Designing a minibinder against the translation repressor RelE

The binder covers a mostly helical surface near the N-terminus of RelE, a translation repressor from Phyllobacteriaceae. Aromatic and small nonpolar side chains lie there among charged and polar ones.

Target: MAVVQWHPRAFEQFAELDRAVQTRIQRVLTSLEAMDDVRTKLIPYRAELAGYWKLRVGDYRLVTSLREQDGQTVLVIYLAHRREVYGSRAVSALKRRNAD

Starting binder, 93 residues: ESSFFESLFRNMTEEQREIFYKILARKVAKRMEESGEKDPEKALREVYGSGKNAPEKEEFVDAFLSSSSDKSKKKGMKKFKKYVREELRKLRQ

Computed backbone of the complex, before any changes:
């Protein structure tokens, strides 16, 4: 069992999405919370995003960090269409949110 | 399917709920200005509650307005209408 949390700015991005995309993301996150090990579903990022984990939902990507001190906590830090997550502006925003 | 909607809204923190209310109110206020619709509840249902896959949309809206264990749909709608009025003022400035 895992816990999913949202950085406030990432939740704003979620709230802006169409309801169909919101529903699909919620379904995936509910499934993730029920897993014994979320790393089975998460894909580690490389290069500039090393240390973060990708969760794919259709054309969208959730950039997460994983804390494993007391079970698994997945913090959604950034949400974007798959092409937007690789821009330098997105990387800078994500790192600022992670420092919060 | 109702468990997905209930889980989403029941598990929102107060901060997340405020964010969601404000963003949805902005969408609804914009819809009302574009269409001339004067009823925020009807506009809300047009943005999220009707159209393709209407049953799922309606369940989403109703669950949202009734979300939290202690809140009624009436109280949720009243709070939502307050946010819509604020967003309408901004659009009309």
């Amino acid at each position: 069992m895992a816990v999913v949390q949202w950085h406030p700015r990432a939740f704003e991005q979620f709230a802006e999405l169409d309801r169909a995309v919101q529903t699909r993301i919620q379904r995936v996150l509910t499934s993730l919370e029920a897993m014994d090990d979320v790393r089975t579903k998460l894909i580690p990022y490389r290069a500039e995003l090393a240390g973060y984990w990708k969760l794919r939902v259709g054309d969208y990507r959730l950039v997460t960090s994983l804390r494993e001190q007391d079970g698994q906590t997945v913090l959604v830090i950034y949400l974007a269409h798959r092409r937007e997550v690789y821009g330098s502006r997105a990387v800078s925003a994500l790192k600022r949110r992670n420092a919060d | 399917e109702s468990s997905f909607f209930e889980s989403l809204f029941r598990n929102m923190t107060e901060e997340q709920r405020e964010i969601f209310y404000k963003i949805l109110a902005r969408k609804v206020a914009k819809r009302m200005e574009e269409s001339g619709e004067k009823d925020p509840e009807k506009a809300l249902r047009e943005v999220y509650g009707s159209g393709k896959n209407a049953p799922e949309k309606e369940e989403f809206v109703d669950a949202f307005l009734s979300s939290s264990s202690d809140k009624s749909k009436k109280k949720g709608m009243k709070k939502f209408k307050k946010y819509v009025r604020e967003e309408l003022r901004k659009l009309r400035q």

Nothing here is measured: the structures are predictions, and every statement about binding is drawn from them. Each variant applies one or more swaps to the incumbent, the best binder so far, and is compared with it.

What does p.Phe20Tyr do in the binder's second helix? It ranks higher and becomes the incumbent. The ring still rests on target Phe11, Ala15 and Gln22, and its added hydroxyl plausibly helps by forming a hydrogen bond to Gln22. Elsewhere, binder Phe4 reaches target Gln26, while binder Phe5 and Glu56 engage target Arg19.

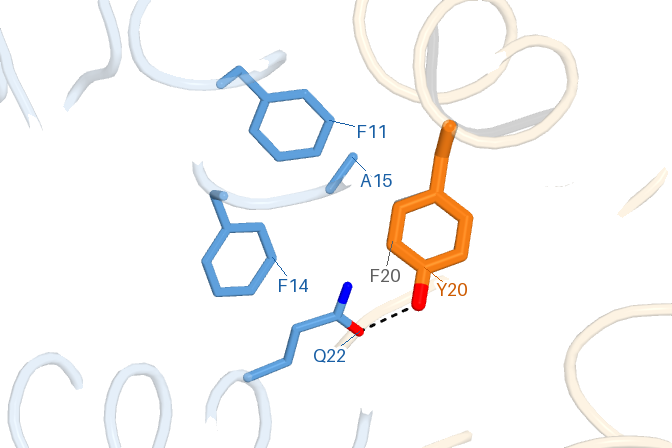
Binder p.Phe20Tyr, with the old side chain gray, the new one orange, and target Phe11, Phe14, Ala15 and Gln22 blue. The close-ups each come from a single predicted structure, whose polar contacts are dashed; some don't hold up in repeat predictions, and the text doesn't count them.

How does p.Phe4Glu fare in the first helix? Its rank is about the same, so the incumbent stays. The ring's packing on target Thr23 and Gln26 gives way to a salt bridge with target Arg27, while binder Glu56 loses its bridge to target Arg19. Gains and losses may roughly cancel.

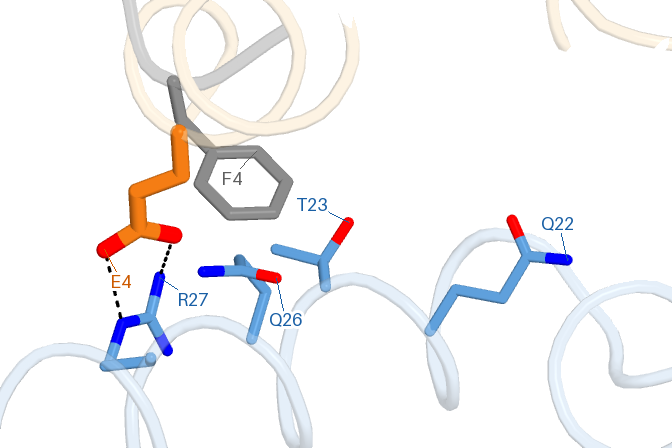
Binder p.Phe4Glu beside target Thr23, Gln26 and Arg27.

What follows from p.Tyr20Asn? The variant ranks far lower, and no reliable binding arrangement emerges. Asparagine can form hydrogen bonds, but it probably lacks the reach and broad face with which tyrosine covers target Phe11, Ala15 and Gln22.

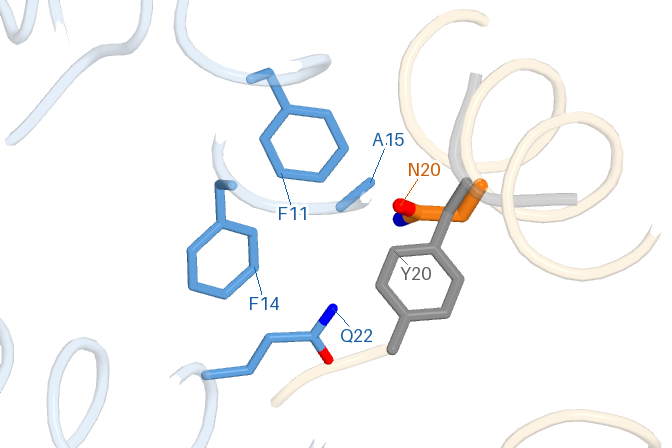
Binder p.Tyr20Asn, overlaid on the incumbent's pose, with target Phe11, Ala15 and Gln22.

Does p.Arg26Lys, in the second helix, make a difference? Predicted affinity is essentially unchanged, and arginine stays. Both side chains form a salt bridge with target Glu16, suggesting that either long, positive residue serves.

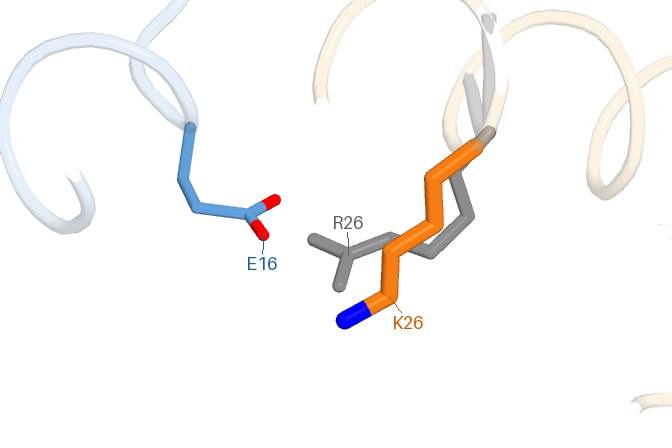
Binder p.Arg26Lys beside target Glu16.

What comes of p.Tyr20Arg+p.Arg26Ile+p.Tyr48Arg? This is expected to be a much weaker binder, and its placement is uncertain. The swaps remove the ring on target Phe11, the charge paired with target Glu16, and a third-helix ring on target Arg19. Arginine at binder position 48 might also repel Arg19, but the three effects cannot be separated.

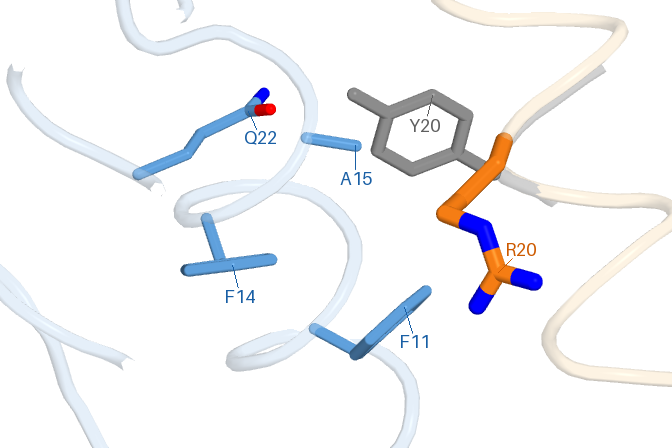
The p.Tyr20Arg swap, overlaid on the incumbent's pose, with target Phe11, Ala15 and Gln22.

Where does p.Ile19Tyr, in the second helix, leave the design? It is far inferior by the score, with no dependable docking. Binder Ile19 nestles against target Pro8, Phe11 and Glu12, in a space that may be too tight for a long, rigid ring.

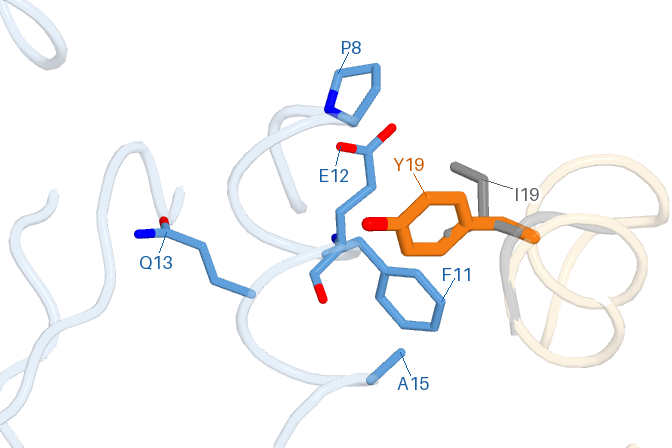
Binder p.Ile19Tyr, overlaid on the incumbent's pose, with target Pro8, Phe11 and Glu12.

And what of p.Phe5Trp in the first helix? Predicted affinity is higher, and the swap is kept. Both rings lie against target Arg19, and the larger indole may offer its positive charge a better aromatic face. The contacts alone do not explain the gain, especially as binder Glu56 loses its salt bridge to Arg19.

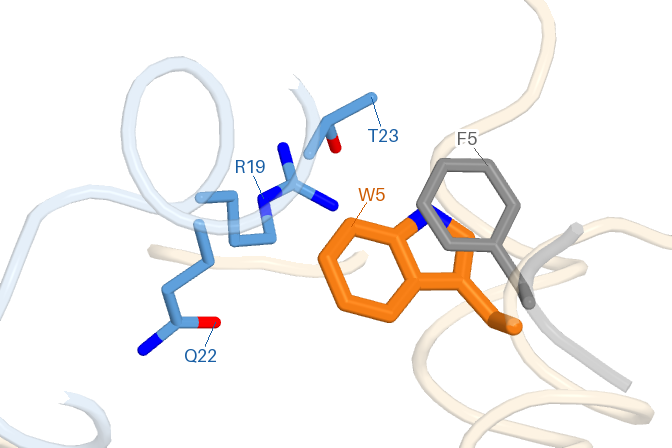
Binder p.Phe5Trp beside target Arg19, Gln22 and Thr23.

How does the second helix respond to p.Ile23Leu? The variant ranks much lower and cannot be placed with confidence. Binder Ile23 sits against target Ala15 and Glu16. Leucine has the same volume but branches farther from the backbone, so shape is the likely difficulty.

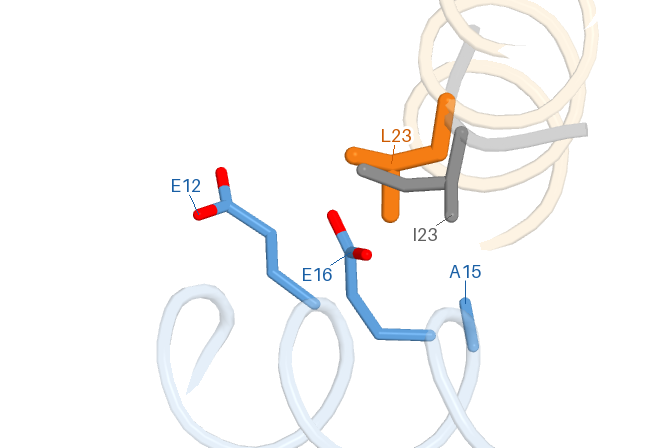
Binder p.Ile23Leu beside target Glu12, Ala15 and Glu16.

What does p.Phe4Glu do now that binder Trp5 is its neighbor? This time it ranks lower and is dropped. Glutamate again trades packing on target Thr23 and Gln26 for a salt bridge to target Arg27. The contacts do not say why the trade now costs more, but a swap's value can evidently depend on its background.

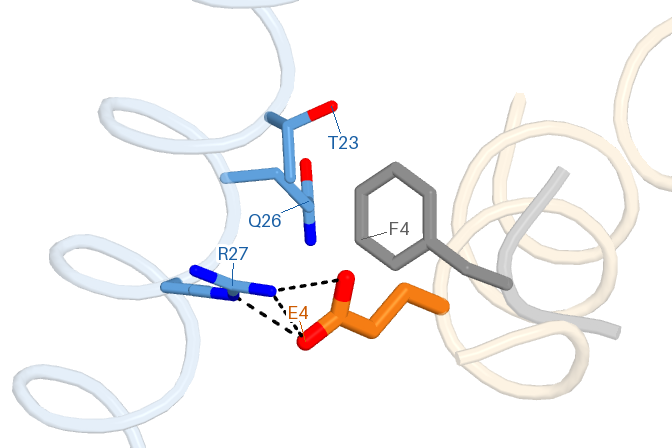
Binder p.Phe4Glu with target Thr23, Gln26 and Arg27.

What is the effect of p.Phe60Glu in the fourth helix? It is predicted to destabilize the complex greatly. Binder Phe60 leans on target Arg19, whereas glutamate, despite its complementary charge, holds no lasting contact with the target. The ring may both cradle the arginine and support the binder's own fold.

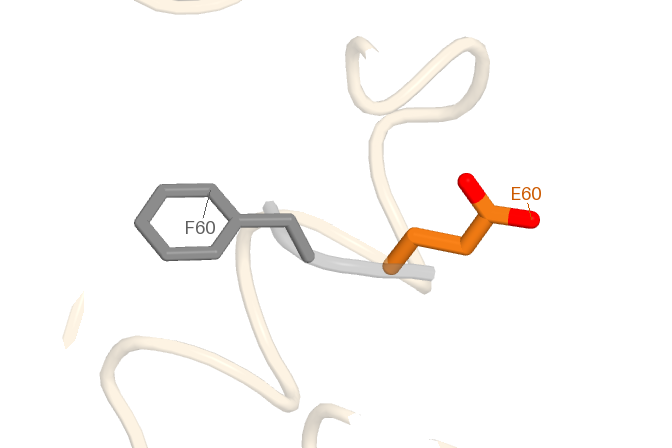
Binder p.Phe60Glu, with the old binder overlaid on the new pose and no target residue near enough to draw.

Does p.Leu8Val matter in the first helix? The rank hardly moves, and the incumbent remains. Valine still touches target Gln26, while binder Phe4 gains contact with target Arg27 and binder Trp5 gains packing and a hydrogen bond with target Thr23. More contacts need not mean a better design.

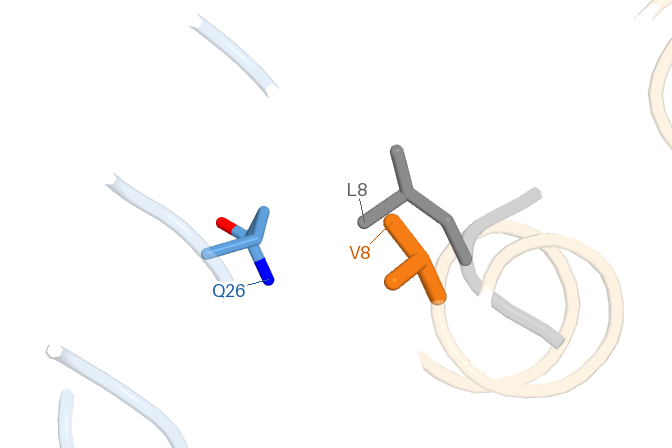
Binder p.Leu8Val beside target Gln26.

What happens with p.Lys27Ser in the second helix? Predicted affinity is far lower. Binder Lys27 lies along target Glu16 and hydrogen-bonds to the backbone of target Ala15, Glu16 and Leu17, probably capping the exposed carbonyls at a helix end. Serine keeps none of these contacts, presumably being too short, and the binder shifts on the target.

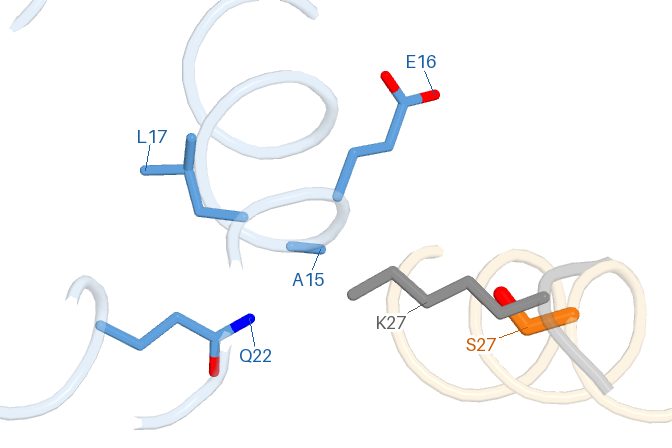
Binder p.Lys27Ser beside target Ala15, Glu16 and Leu17.

How does p.Leu8Met+p.Ile23Val+p.Lys52Arg compare? It is superior by the score, and all three swaps are carried forward. Flexible Met8 keeps the contact with target Gln26 and adds target Phe14. Val23 still meets target Ala15 and Glu16 and, unlike leucine, shares isoleucine's branching near the backbone. Binder position 52, in a loop, has no persistent target contact before or after. No single swap can be given the credit.

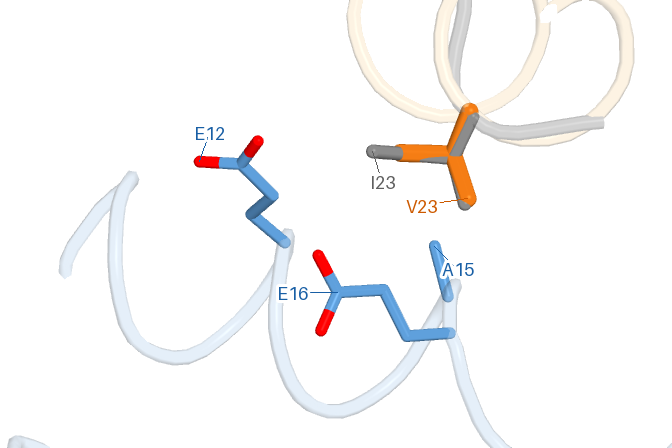
The p.Ile23Val swap beside target Glu12, Ala15 and Glu16.

What does p.Phe4Trp bring? The variant is expected to be a weaker binder and is set aside. Tryptophan keeps the contact with target Thr23 but loses target Gln26, perhaps because the bulkier ring cannot settle between them.

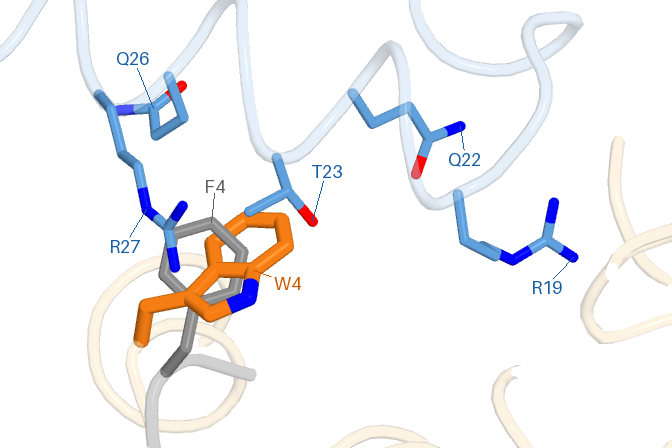
Binder p.Phe4Trp beside target Thr23, Gln26 and Arg27.

Where does p.Phe4Gln+p.Arg26Ser+p.Lys27Ile land? It ranks far below the incumbent. Gln4 only brushes the target around Thr23 and Gln26. Ser26 loses the salt bridges that arginine now makes to both target Glu12 and Glu16. Ile27 cannot supply lysine's hydrogen bonds and just grazes target Ala15, and the binder moves. This echoes the earlier loss of Lys27, though all three swaps may contribute.

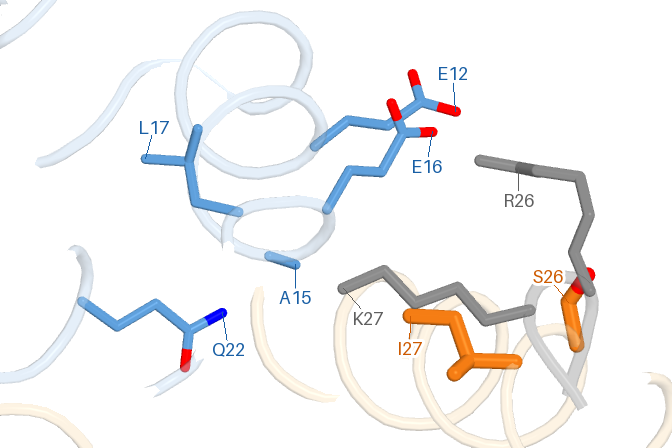
The p.Lys27Ile and p.Arg26Ser swaps with target Glu12, Ala15, Glu16 and Leu17.

What about p.Trp5Phe+p.Tyr20Phe+p.Tyr48Phe? Together they are predicted to destabilize the complex considerably. Phe20 retains its packing but loses the hydrogen bond to target Gln22. Phe5 and Phe48 scarcely reach target Arg19, and the backbone hydrogen bond between binder Tyr48 and Arg19 disappears. Binder Glu56 regains its bridge to Arg19, apparently too little compensation. Two swaps undo earlier gains, so the cost of Phe48 alone is unknown.

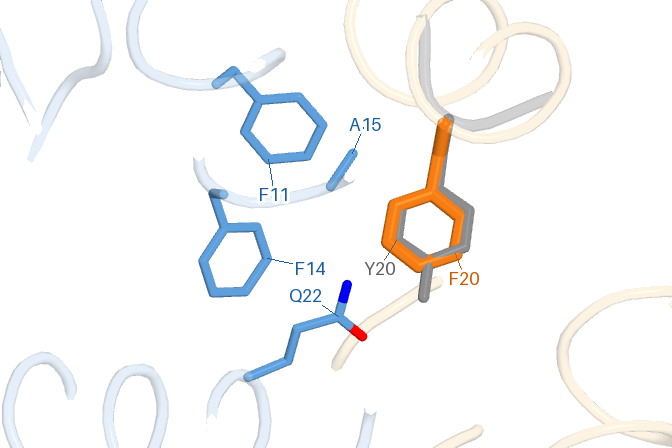
The p.Tyr20Phe swap beside target Phe11, Ala15 and Gln22.

How does p.Phe4Tyr+p.Tyr20Asn+p.Phe60Val perform? It is much inferior by the score. Tyr4 moves from target Thr23 and Gln26 to Arg27, Asn20 only skims target Phe11 and Ala15, and Val60 falls away from target Arg19. Asn20 alone was very costly earlier and could account for much of this, leaving the other swaps' shares uncertain.

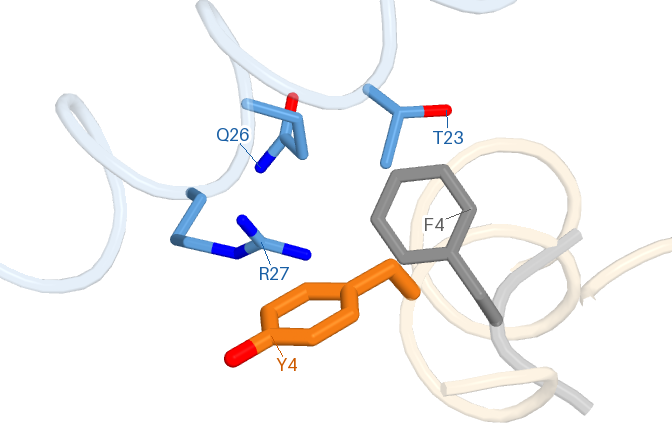
The p.Phe4Tyr swap beside target Thr23, Gln26 and Arg27.

The best design is therefore p.Phe5Trp+p.Leu8Met+p.Phe20Tyr+p.Ile23Val+p.Lys52Arg. It ranks far higher than the starting binder, and its interface is predicted with confidence.

Final binder: ESSFWESMFRNMTEEQREIYYKVLARKVAKRMEESGEKDPEKALREVYGSGRNAPEKEEFVDAFLSSSSDKSKKKGMKKFKKYVREELRKLRQ

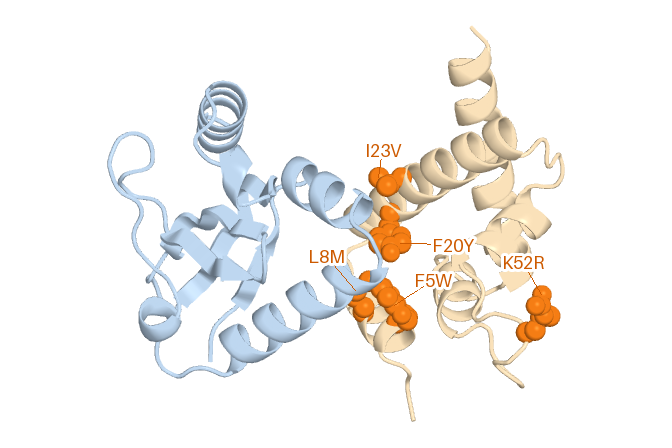
The final complex, with the target pale blue, the binder pale orange, and side chains that differ from the start as orange spheres.

What, then, does this target want? The predictions favor a closely fitted second helix. Binder Tyr20 covers target Phe11 and Ala15 while hydrogen-bonding to Gln22, flanked by compact, branched side chains: isoleucine at binder position 19 and valine or isoleucine at 23. They also favor lysine at 27 to reach the target backbone from Ala15 to Leu17, and a long positive residue at 26 to pair with target Glu16.

Around target Arg19, the predictions favor aromatic rings: binder Trp5, Phe60 and, less well isolated, Tyr48. Phenylalanine suits binder position 4 against target Thr23 and Gln26, while position 8 accepts several nonpolar side chains. They disfavor a bulky ring at 19, leucine at 23, tryptophan at 4, short side chains at 20 or 27, and exchanging the rings at 4 or 60 for glutamate merely because a target arginine lies nearby.